Interviewer: The target is an OmpA family protein from Xanthomonadaceae: MQAGADSKATLYFEVGSAALPADFETALSGVYHRMQRDPALKARVSGFHDRSGDPAANAELAKQRASVVHDWLIAQGIAAERVSMDKPAETTGDGNANDARRVEVLVE

The starting minibinder is: SEELFESIRALFFRILGLAGVDFSEKSAEAFVSALREKLEDEGKSPAEAIRELADEFDLNPPQRKLADRFRGAVEALIDYDNQ

Designer: All the structures and binding effects here come from computation rather than measurement.

Interviewer: The first round is Ile15Leu, in the binder's helix 1, where isoleucine rests against target Asp71. True or false: binding changes very little.

Designer: False; predicted binding improves. Leucine keeps that contact and also reaches target Ile74 and Ala75, so its shape probably suits this nonpolar patch better. This variant becomes the template.

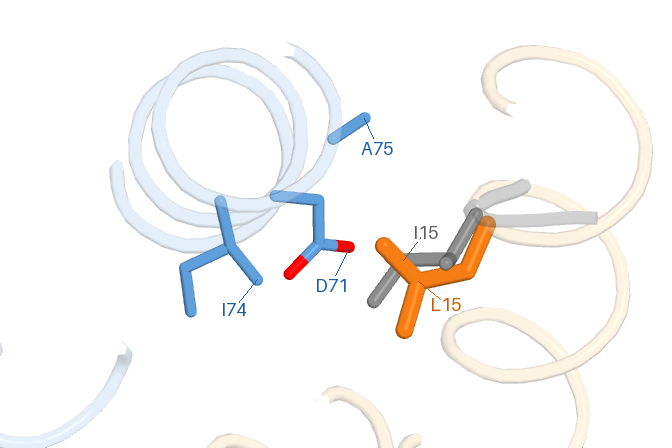
Ile15Leu, with the old side chain gray, the new one orange, and target Asp71, Ile74 and Ala75 blue. These views use one predicted model apiece and draw its polar contacts as dashes; a bond that most other predictions lack is treated as absent in the text.

Interviewer: Ala76Ile enlarges a helix 4 residue that grazes target His70 and Met85. Tell me plainly whether it helps or harms.

Designer: It harms predicted binding severely. No reliable pose emerges, though I suspect a branched side chain is too bulky here.

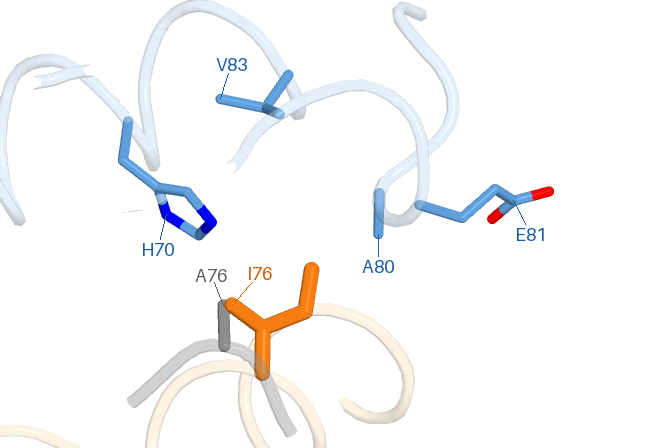
Ala76Ile with target His70, Ala80, Glu81 and Val83.

Interviewer: Binder Arg14, in helix 1, lies against target Val68 and forms a salt bridge with Asp71. How would you describe the impact of Arg14Val?

Designer: Strongly negative, the predictions say, and the binder's placement becomes uncertain. Valine is short and uncharged, so losing the salt bridge is a likely cause.

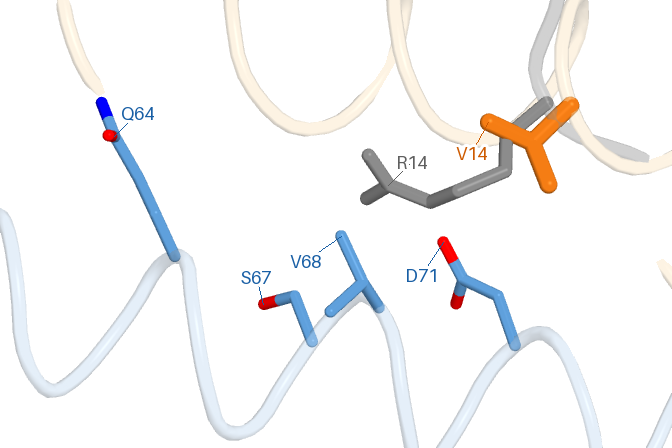
Arg14Val with target Gln64, Ser67, Val68 and Asp71.

Interviewer: Ala19Met changes a helix 1 residue with no consistent target contact. True or false: it makes little difference.

Designer: False; computed binding improves greatly. Methionine reaches target Ala75, and binder Arg69 gains a hydrogen bond to the backbone of target Ile74. The longer side chain probably extends the nonpolar interface. Met19 joins the template.

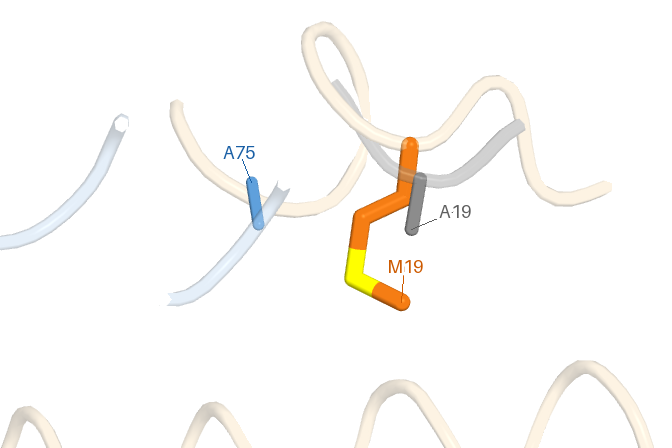
Ala19Met with target Ala75.

Interviewer: Binder Ala73, in helix 4, brushes target His70, Asp71 and Ile74. Does Ala73Tyr help or harm?

Designer: It does great harm to modelled binding. There is no trustworthy pose to inspect, but the ring may not fit so close to the target helix.

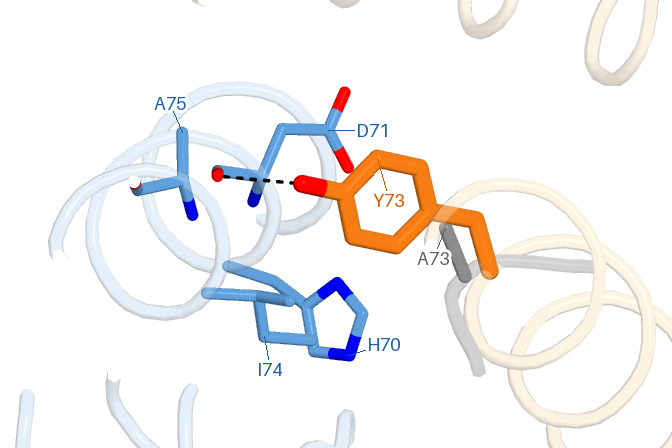
Ala73Tyr with target His70, Asp71, Ile74 and Ala75.

Interviewer: Binder Tyr80, also in helix 4, lies across target Lys63, Met85, Asp86 and Lys87. What is the impact of Tyr80Gln?

Designer: It is predicted to be very negative, with no dependable placement. Glutamine presumably cannot replace the broad, flat surface of the ring.

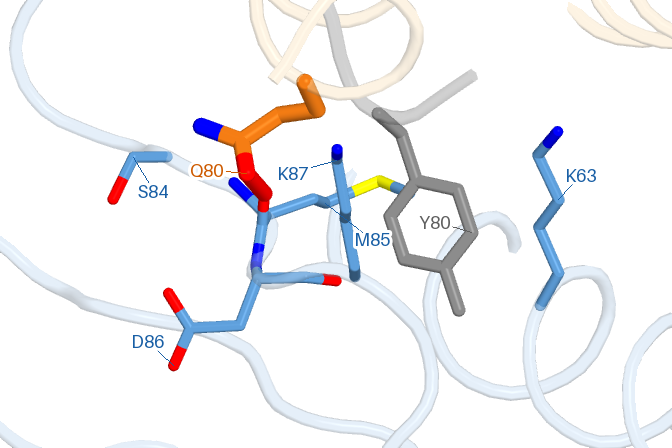
Tyr80Gln with target Lys63, Ser84, Met85, Asp86 and Lys87.

Interviewer: Tyr80Trp offers those same target residues a different aromatic side chain. True or false: binding hardly moves.

Designer: False; predicted binding deteriorates sharply. Tryptophan keeps tyrosine's partners, reaches target Pro88 and hydrogen bonds to the backbone of target Asp86. Those contacts don't explain the drop.

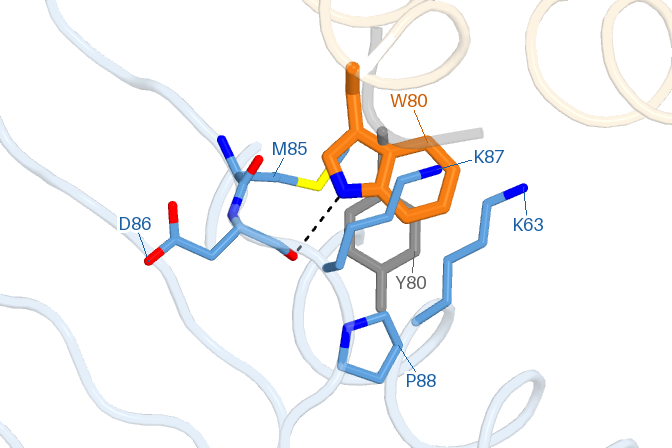
Tyr80Trp with target Lys63, Met85, Asp86, Lys87 and Pro88.

Interviewer: Tyr80Asp puts a negative charge where the ring meets target Lys63 and Lys87. Plainly, does it help or harm?

Designer: It harms computed binding badly and leaves the pose unresolved. Any attraction to the lysines apparently cannot make up for tyrosine's fit.

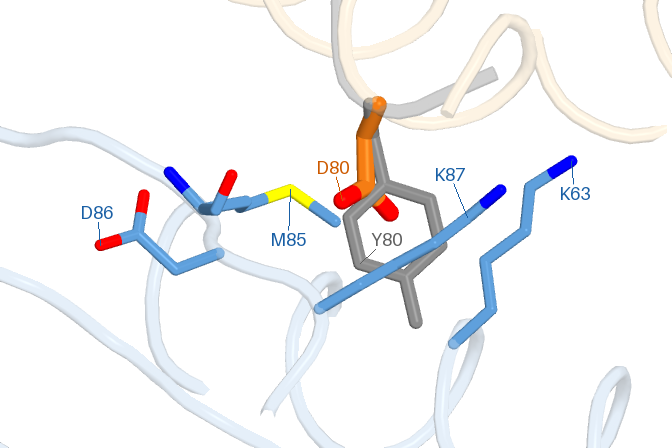
Tyr80Asp laid onto the template's pose, with target Lys63, Met85, Asp86 and Lys87.

Interviewer: In this template, binder Arg14 hydrogen bonds to target Ser67 besides contacting Val68 and Asp71. How would you describe Arg14Ala?

Designer: Very negative, by prediction. Alanine only skims target Asp71, and binder Leu11 now rests against that aspartate. As with valine, arginine's reach and charge are probably missed.

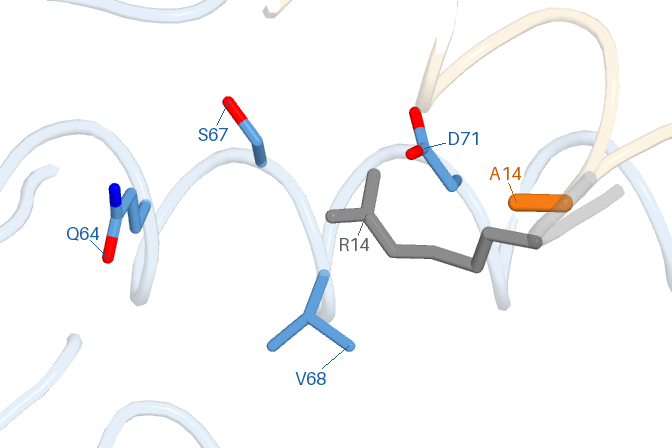
Arg14Ala with target Gln64, Ser67, Val68 and Asp71.

Interviewer: Leu11Ser replaces a helix 1 leucine that, in the template, just grazes target Asp71. True or false: little changes.

Designer: False; modelled binding improves. Serine hydrogen bonds to target Asp71, and a hydroxyl is likely a better neighbour for that carboxylate than a hydrocarbon is. The template takes on Ser11.

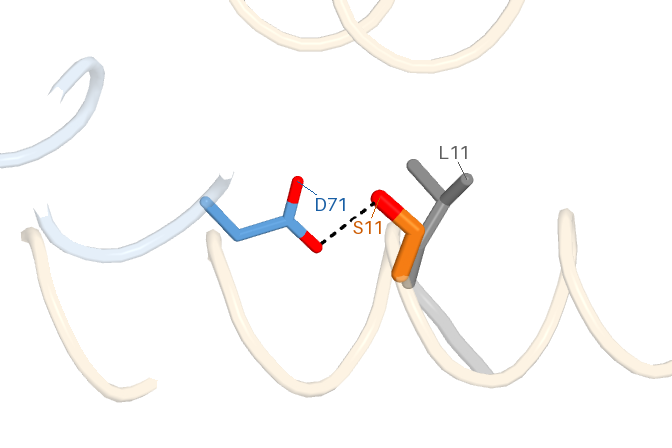
Leu11Ser with target Asp71.

Interviewer: Binder Arg69, in helix 4, leans on target Ile74 and hydrogen bonds to the backbone there and at Ala75. Does reversing its charge with Arg69Glu help or harm?

Designer: Neither, really, in the predictions. Glutamate loses those bonds and scarcely meets target Ile74, while binder Leu15 loses contact with target Ala75. These interactions may contribute little. The template keeps arginine.

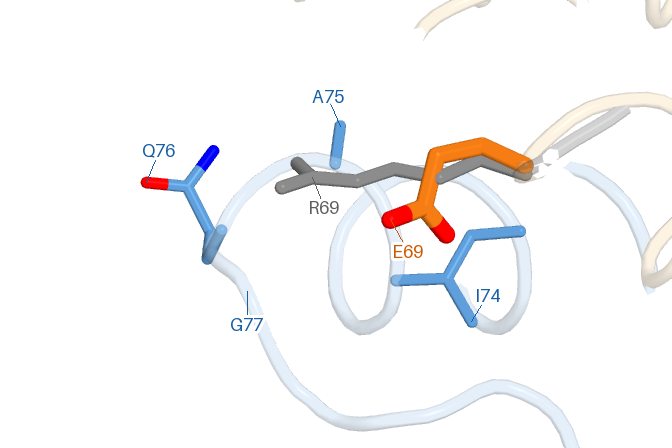
Arg69Glu with target Ile74, Ala75, Gln76 and Gly77.

Interviewer: Binder Ser7, in helix 1, hydrogen bonds to target Glu60. What impact does Ser7Met have?

Designer: A negligible one on computed binding. Methionine gives up the bond and settles against target Lys63 and Gln64, perhaps exchanging one modest interaction for another. Serine stays.

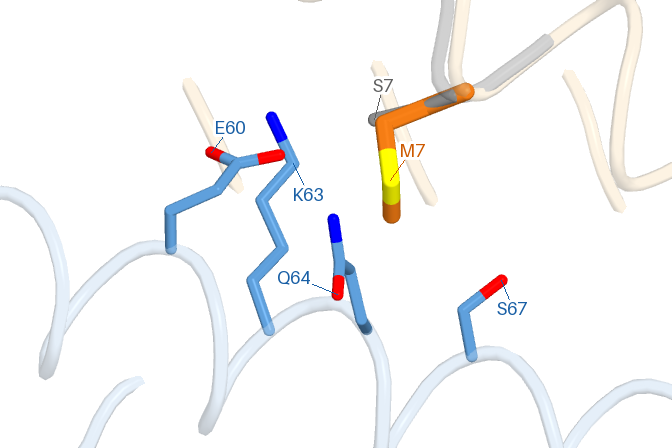
Ser7Met with target Glu60, Lys63, Gln64 and Ser67.

Interviewer: Ser7Tyr replaces that same partner of target Glu60 with a ring bearing a hydroxyl. True or false: binding changes very little.

Designer: True, as modelled. Tyrosine hydrogen bonds to the side chain and backbone of target Glu60 and lies against Lys63 and Gln64. The added contacts bring no evident benefit, so the template stands.

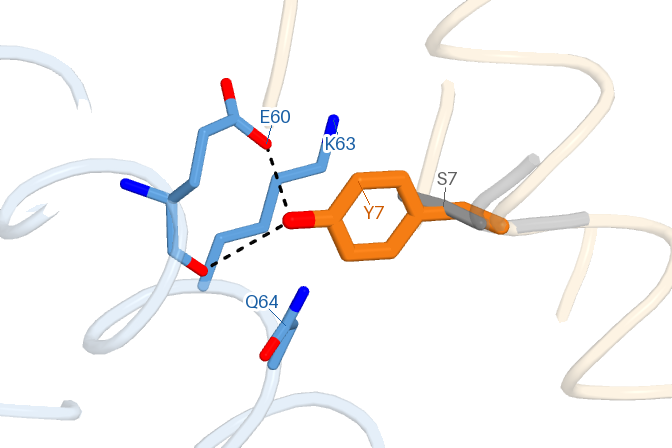
Ser7Tyr with target Glu60, Lys63 and Gln64.

Interviewer: Binder Leu77, in helix 4, sits against target Met85. Tell me whether Leu77Gln helps or harms.

Designer: Neither; predicted binding is about level. Glutamine hydrogen bonds to target Ser67, and binder Ser7 to target Lys63. Meanwhile, binder Arg14 loses its bond to target Ser67, and binder Ala76 its contact with target Met85. Gains and losses may cancel, and leucine is retained.

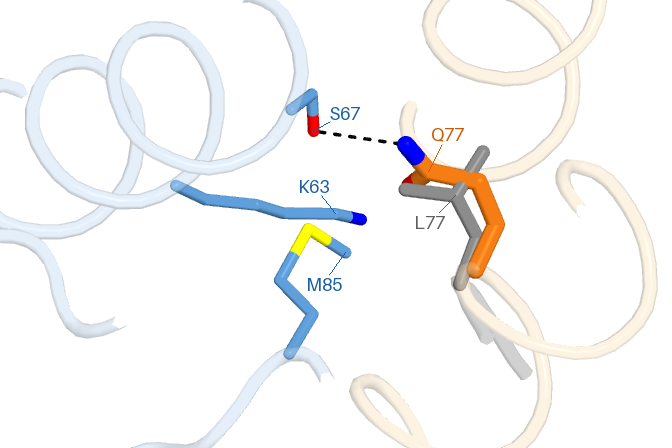
Leu77Gln with target Lys63, Ser67 and Met85.

Interviewer: Binder Tyr80 still covers target Lys63 and Met85 through Lys87, and its backbone now hydrogen bonds to Lys87. How would you describe Tyr80Gly?

Designer: Heavily negative for expected binding. Glycine makes no lasting target contact, and binder Ala76 comes off target Met85. Losing the ring probably empties this patch, and glycine may also loosen the helix.

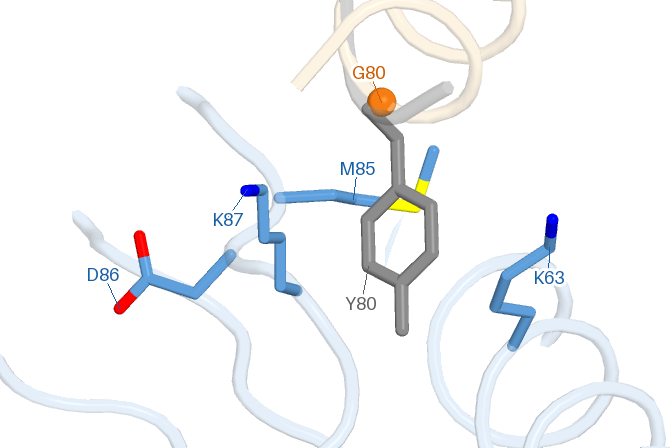
Tyr80Gly with target Lys63, Met85, Asp86 and Lys87.

Interviewer: Ser7Ala removes the hydroxyl that bonds to target Glu60. True or false: binding stays much the same.

Designer: True, according to the predictions. Alanine makes only glancing contact with target Lys63, which suggests the serine's bond is dispensable. The edit is not carried forward.

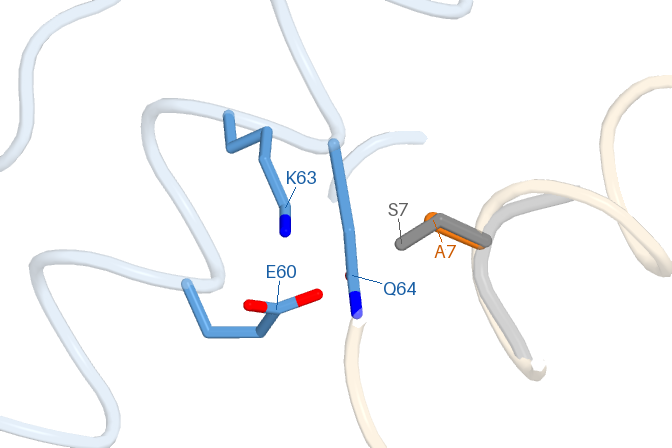
Ser7Ala with target Glu60, Lys63 and Gln64.

Interviewer: Arg69Gly removes the side chain that bonds to the target backbone at Ile74 and Ala75. Does it help or harm?

Designer: Neither, as computed. Glycine hardly reaches target Ile74, and binder Leu15 again loses target Ala75. As with glutamate, the arginine's bonds appear to matter little. The template is unchanged.

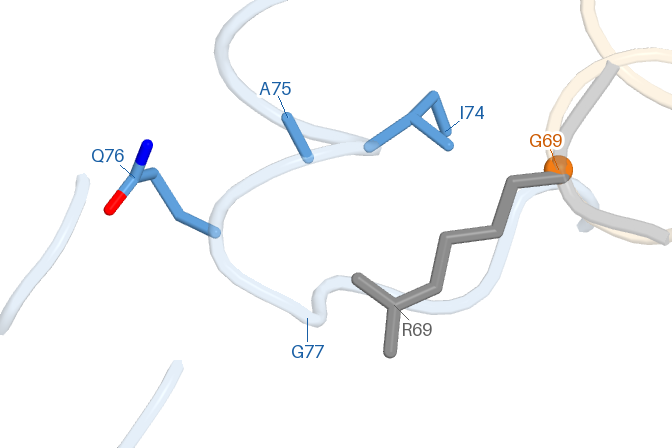
Arg69Gly with target Ile74, Ala75, Gln76 and Gly77.

Interviewer: Which variant ranks highest overall?

Designer: Leu11Ser+Ile15Leu+Ala19Met, which has a confidently modelled interface and is predicted to bind far better than the start: SEELFESIRASFFRLLGLMGVDFSEKSAEAFVSALREKLEDEGKSPAEAIRELADEFDLNPPQRKLADRFRGAVEALIDYDNQ

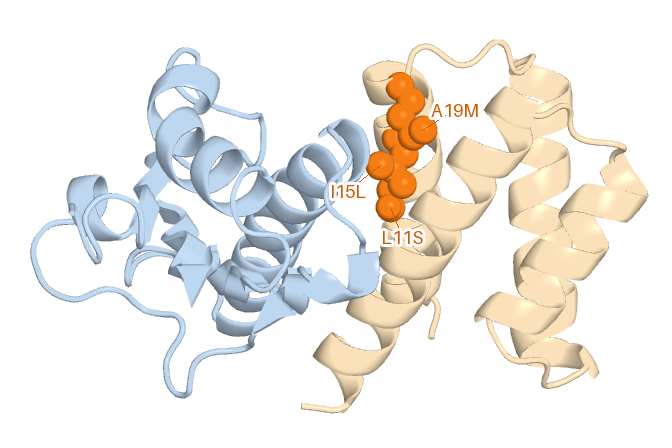
The whole final complex, with the target pale blue, the binder pale orange and side chains that differ from the start as orange spheres.

Interviewer: What does this target want from a binder?

Designer: On the binder's helix 1, the predictions favor polar partners for target Asp71: a long, positive arginine at 14 and a small hydrogen bond donor, serine, at 11. Beside them, they favor nonpolar leucine at 15 and methionine at 19, over the patch formed by target Ile74 and Ala75.

On helix 4, they favor tyrosine at 80, against target Lys63 and Met85 through Lys87, and small alanines at 73 and 76. Binder positions 7, 69 and 77 tolerate the substitutions tried. Binder Leu18, Arg71, Asp81 and Gln83 also contact the target, but no edit tests their importance.

The predictions argue against shortening Arg14, adding bulk at 73 or 76, and replacing Tyr80, even with a larger ring that touches more of the target.